Side-chain changes in a minibinder against FeoA

The target is FeoA from Clostridia.

Target sequence: MLKLNNVPTGNYVIIDNLLSTGMLRERMLALGLTKGTTIEVVRKGPSGDPTVYNIRGAMIALRSEESSLILVDLKKILYKNNLSSEIRTNII

Starting binder sequence: SPGGIYVFSPSEAEAVRDFLRAKDPEALRAGARAALERLARITDPRDRENFRMLIDFARSQLEALR

Every gain, loss and unchanged result described here, like every structure, is computed rather than measured.

1. The first round changes binder Arg21 to Tyr in helix 1, and Glu49 to Asp and Ser60 to Ala in helix 3. In the starting design, Arg21 forms a salt bridge with target Glu40, Ser60 rests against target Pro46, and Glu49 makes no lasting contact. The calculation favors the combination, which becomes the current lead. Tyr21 hydrogen-bonds to target Glu40 and lies against Glu40, Val42 and Met59, while neither Asp49 nor Ala60 holds a contact. Binder Gly4 gains a backbone hydrogen bond with target Arg63. The ring's broader coverage may help, but the three changes cannot be credited separately.

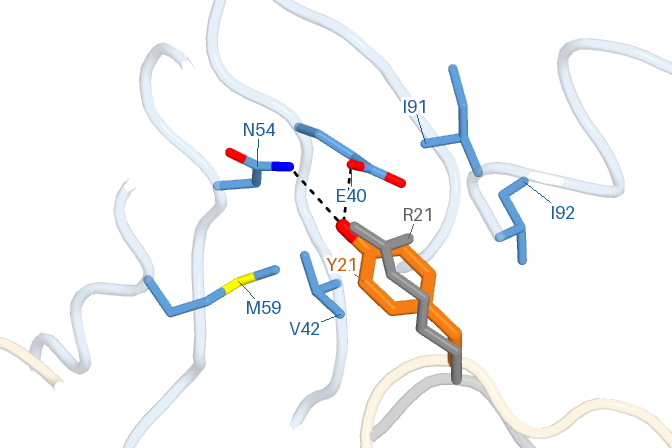
Arg21 to Tyr, with the old side chain gray, the new one orange, and target residues including Glu40, Val42, Asn54 and Met59 blue. In every panel, a dashed line is a polar contact in that particular model; the text counts only contacts that most of the models share.

2. Next comes Glu12 to Leu, at a position in binder helix 1 with no persistent target contact. The modelled interface improves greatly, and the change is kept. Leu12 also stays clear of FeoA, but binder Tyr6 and Phe8 now touch target Ala61, and binder Leu20 gains a backbone hydrogen bond to target Arg43. The benefit is presumably indirect, perhaps through the positioning of helix 1.

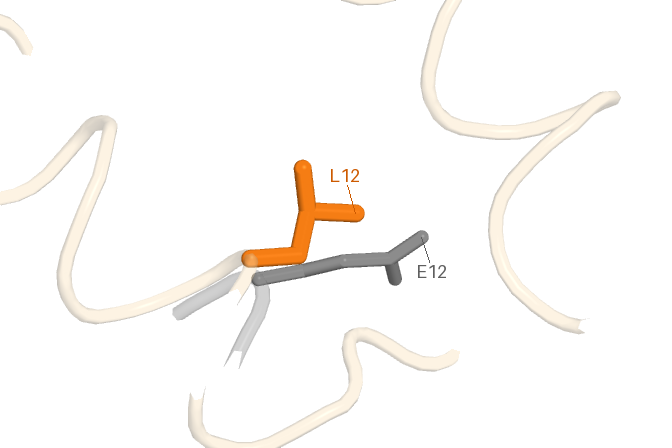
Glu12 to Leu, with no target residue near enough to be drawn.

3. The binder's strand receives two changes, Ile5 to Tyr and Val7 to Tyr. Ile5 touches target Arg27, Leu62 and Glu66, and Val7 touches target Leu31 and Ile60. The pair is expected to reduce affinity, so the current lead stands. Tyr5 meets target Arg27, Leu31 and Leu62, while Tyr7 retains only Ile60. Two large rings may fit poorly together on this largely aliphatic patch.

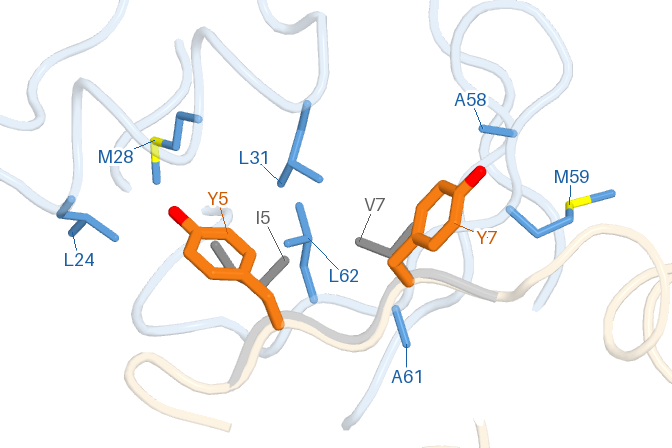
Ile5 to Tyr and Val7 to Tyr, with target residues including Leu24, Met28, Leu31 and Leu62.

4. This round combines Arg33 to Glu in binder helix 2 with Asn50 to Thr in helix 3. Neither original residue is in steady contact with the target. The pair is strongly favored by the calculation and joins the current lead. The new residues likewise lie off the interface. Binder Phe8 gains target Ile60, while binder Ala13 and Phe57 draw away from target Met59 and Pro46, respectively. These small shifts do not explain so large an effect.

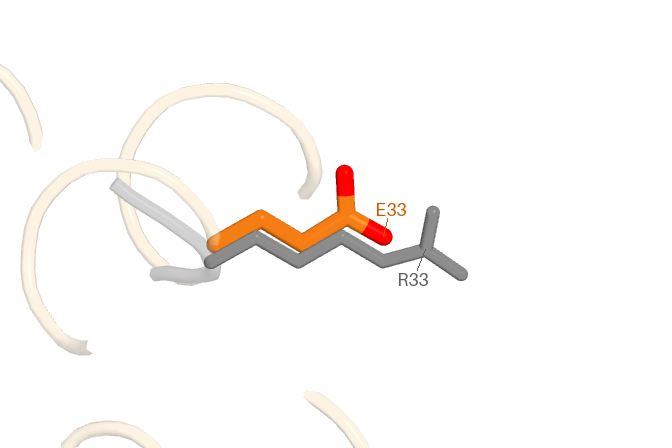
Arg33 to Glu, with no target residue within drawing range.

5. In binder helix 1, the change is Leu20 to Tyr. The leucine nestles against target Arg43, Val52 and Met59 and makes a backbone hydrogen bond to Arg43. The modelled interface deteriorates sharply, and leucine stays. Tyr20 reaches target Val42 and keeps Arg43 and Val52, but loses Met59 and the hydrogen bond. The links from binder Tyr6 to target Arg63 and from binder Leu28 to target Arg43 also disappear, suggesting that the larger ring disturbs how the binder sits.

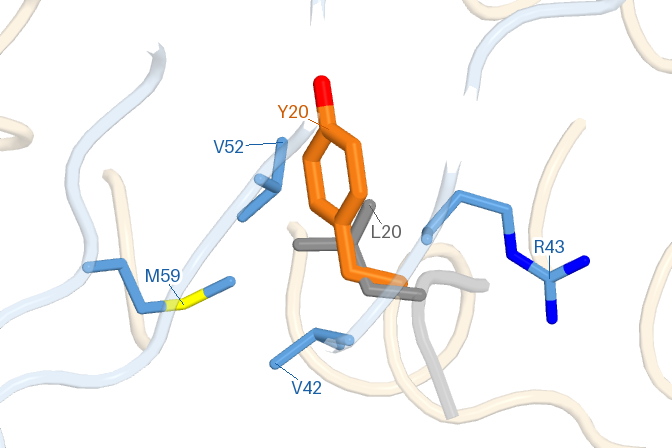
Leu20 to Tyr beside target Val42, Arg43, Val52 and Met59.

6. Phe57 to Ile alters a residue in binder helix 3 that spans target Arg43, Lys44, Gly45, Pro50 and Val52. The change is expected to reduce affinity greatly and is discarded. Ile57 reaches only Gly45 and Pro50, and binder Tyr6 and Leu28 again lose their target arginines. A short, branched side chain probably cannot cover this stretch of strand and loop as a flat ring does.

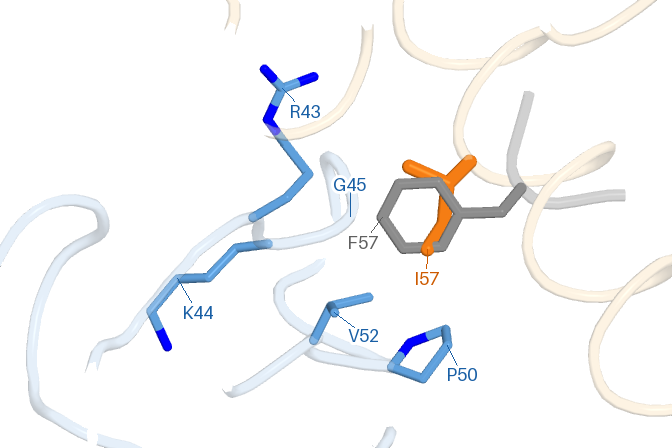
Phe57 to Ile beside target Arg43, Lys44, Gly45, Pro50 and Val52.

7. The next change is Leu28 to Phe in binder helix 2, where the leucine leans on target Arg43. It is strongly disfavored by the calculation and is not kept. Phe28 still touches Arg43, and binder Ala13 regains target Met59. However, binder Tyr6, Phe8 and Leu20 lose target Arg63, Ala61 and Met59, respectively. The added bulk may shift the binder enough to loosen distant contacts.

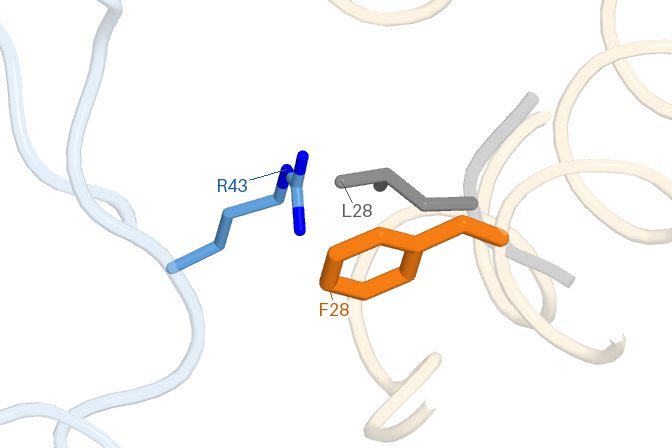
Leu28 to Phe beside target Arg43.

8. Tyr21 to Arg restores the binder's starting residue. In the current lead, the tyrosine hydrogen-bonds to target Glu40 and Asn54 and covers Glu40, Val42 and Met59. Predicted affinity is essentially unchanged, and tyrosine is retained. Arg21 recovers the salt bridge to Glu40 and touches Val42, while binder Leu20 loses target Met59. Charge pairing may compensate for the lost ring contacts, which cautions against crediting round 1 to the tyrosine alone.

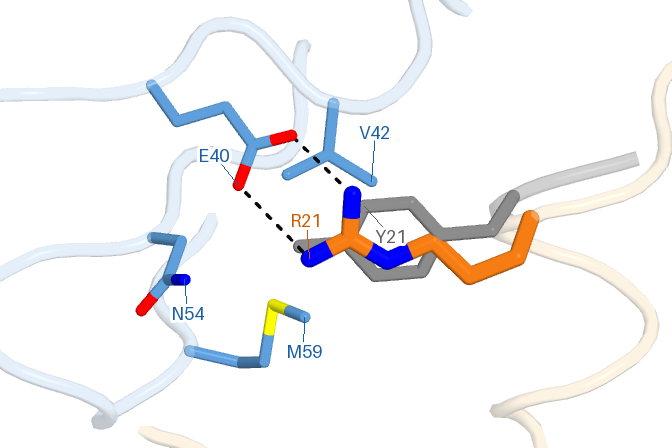
Tyr21 to Arg among target Glu40, Val42, Asn54 and Met59.

9. On the binder's strand, the change is Tyr6 to Ile. The tyrosine pairs its backbone with target Ala61, rests against that residue and hydrogen-bonds to target Arg63. A large reduction in affinity is expected, so the current lead remains. Ile6 preserves only the backbone pairing. Binder Phe8 loses target Ile60 and binder Leu28 loses target Arg43, although binder Ile5, Ala13 and Phe57 gain contacts. Isoleucine generally suits strands, so the likely cost is the loss of the ring and its hydroxyl group.

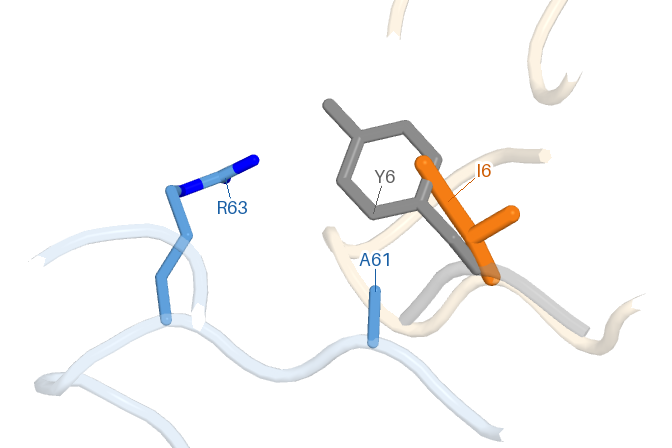
Tyr6 to Ile beside target Ala61 and Arg63.

10. Pro2 to Phe changes a residue in the binder's N-terminal loop that lies against target Arg27. The calculation shows no clear preference, and proline stays. Phe2 touches the same arginine, so the larger side chain appears to add little.

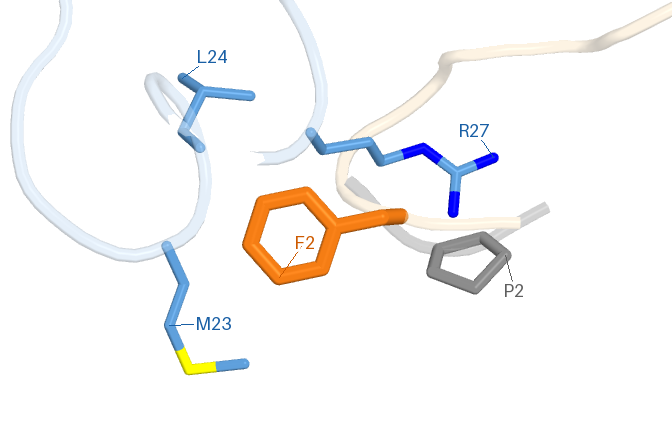
Pro2 to Phe near target Met23, Leu24 and Arg27.

11. Ser1 to Pro replaces the binder's first residue, which has no stable target contact. The modelled interface is about as good as before, and the change is not adopted. Pro1 only grazes target Arg63, and binder Val7 loses target Ile60. The chain end probably contributes little with either residue.

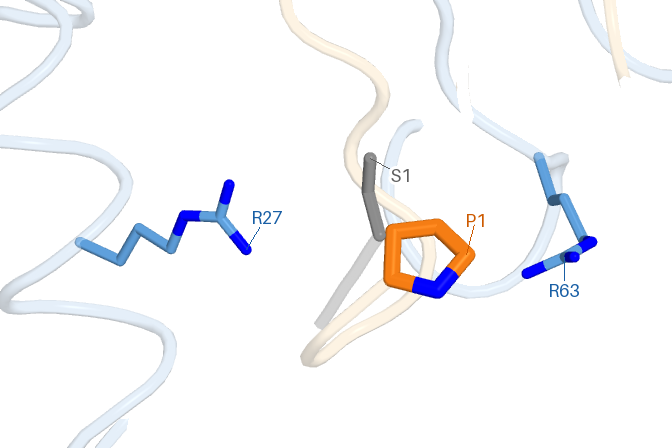
Ser1 to Pro near target Arg27 and Arg63.

12. Three binder changes arrive together: Ala13 to Leu and Tyr21 to Phe in helix 1, and Phe57 to Met in helix 3. Ala13 just brushes target Met59, Tyr21 bonds to target Glu40 and Asn54 while covering Val42 and Met59, and Phe57 spans the target's Arg43, Lys44, Gly45, Pro50 and Val52. The calculation strongly disfavors the set, which is dropped. Leu13 now sits against Met59, but Phe21 lacks the hydroxyl for the hydrogen bonds, and Met57 holds only Arg43 and Gly45. Binder Phe8, Leu20 and Leu28 also lose contacts. Reduced coverage at position 57 echoes round 6, although no single cause is isolated.

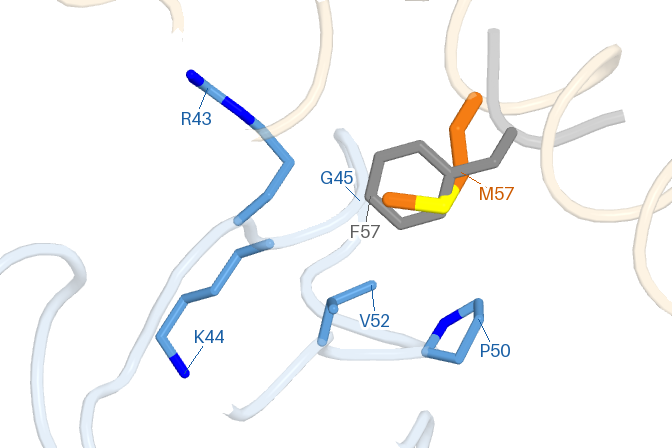
Phe57 to Met beside target Arg43, Lys44, Gly45, Pro50 and Val52.

13. Val7 to Lys in the binder's strand is paired with Asp18 to Gly in helix 1. Val7 touches target Leu31 and Ile60, whereas Asp18 has no regular partner on FeoA. Expected affinity holds roughly level, and neither change is carried forward. Lys7 keeps Leu31 but not Ile60, and Gly18 remains out of contact. The hydrocarbon portion of lysine may partly stand in for valine.

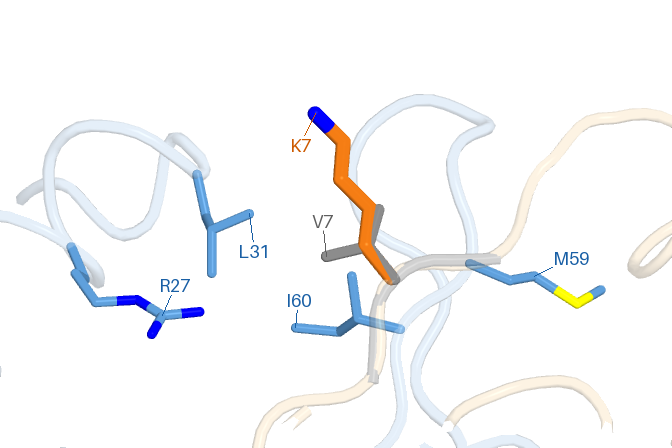
Val7 to Lys among target Arg27, Leu31, Met59 and Ile60.

14. Ala60 to Ser returns a position in binder helix 3 to its starting residue. In the current lead, the alanine touches target Pro46. The calculation treats the two about equally, so alanine remains. Ser60 makes the same contact, suggesting that either small side chain serves.

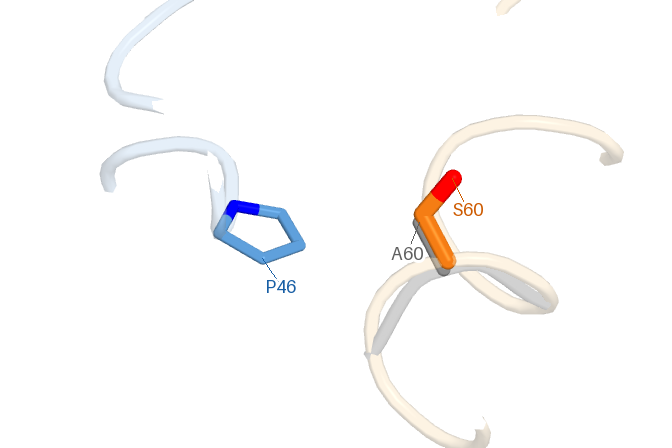
Ala60 to Ser beside target Pro46.

15. This round changes Ser1 to Val at the binder's N-terminus, Phe8 to Tyr just after the strand, and Arg17 to Leu in helix 1. Ser1 has no steady partner, and Arg17 touches target Met59. Phe8 sits against target Val52, Met59, Ile60 and Ala61 and pairs its backbone with Met59. The set is heavily disfavored by the calculation and is set aside. The variant cannot be placed reliably on FeoA, so its contacts are unknown. Burying a hydroxyl at the nonpolar Phe8 site could be costly, but the other changes may also contribute.

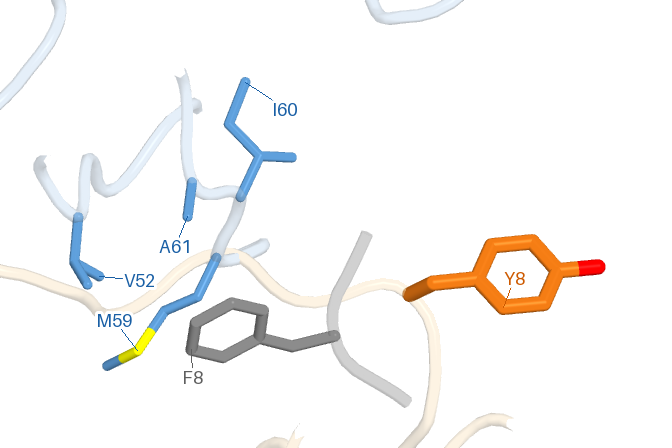
Phe8 to Tyr, with the variant overlaid on the earlier design's pose, beside target Val52, Met59, Ile60 and Ala61.

16. The binder changes are Ile5 to Val in the strand, Leu20 to Phe in helix 1 and Met53 to Val in helix 3. On the target, Ile5 touches Arg27, Leu31 and Leu62; Leu20 touches Arg43, Val52 and Met59; and Met53 touches Pro50 and Ala61. The modelled interface deteriorates markedly, leaving the current lead in place. Val5 loses Leu31, and Val53 scarcely reaches Pro50. Phe20 keeps the leucine's contacts, and binder Phe57 gains target Pro46. The shorter side chains may leave gaps, though a cost from the ring at position 20 cannot be excluded.

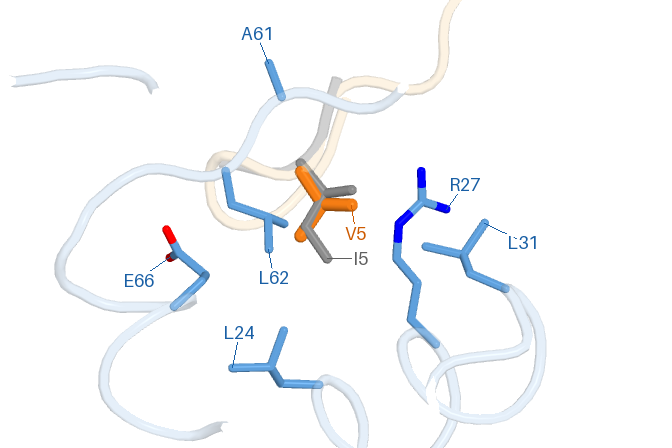
Ile5 to Val among target Leu24, Arg27, Leu31, Ala61, Leu62 and Glu66.

The best design is the one reached in round 4, which the calculation strongly favors over the start. It carries Glu12 to Leu, Arg21 to Tyr, Arg33 to Glu, Glu49 to Asp, Asn50 to Thr and Ser60 to Ala.

Final binder sequence: SPGGIYVFSPSLAEAVRDFLYAKDPEALRAGAEAALERLARITDPRDRDTFRMLIDFARAQLEALR

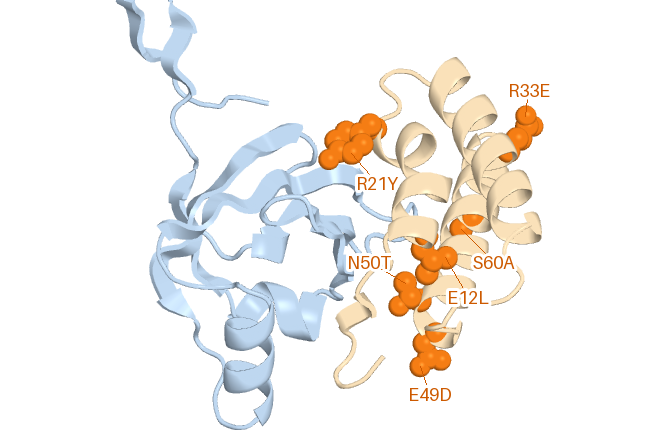
The final complex, with the target pale blue, the binder pale orange, and side chains that differ from the start shown as orange spheres.

Against FeoA, the predictions favor a binder whose backbone pairs with target Met59 and Ala61 and whose helices gather around target Arg43 and Val52. Single changes give the clearest support to binder Tyr6, whose side chain reaches target Ala61 and Arg63, to the broad ring of Phe57, and to leucines at 20 and 28. Combined changes suggest, less firmly, keeping the nonpolar side chains of Ile5, Phe8 and Met53. Binder position 21 accepts tyrosine or arginine as a polar partner for target Glu40, and positions 1, 2, 7, 18 and 60 show some tolerance.

The predictions argue against isoleucine at binder position 6 or 57, tyrosine at 20, phenylalanine at 28, and paired tyrosines at 5 and 7. They favor preserving the central contacts while adjusting residues outside the interface, since the largest computed gains come from binder Leu12 and from Glu33 together with Thr50, none of which steadily touches the target.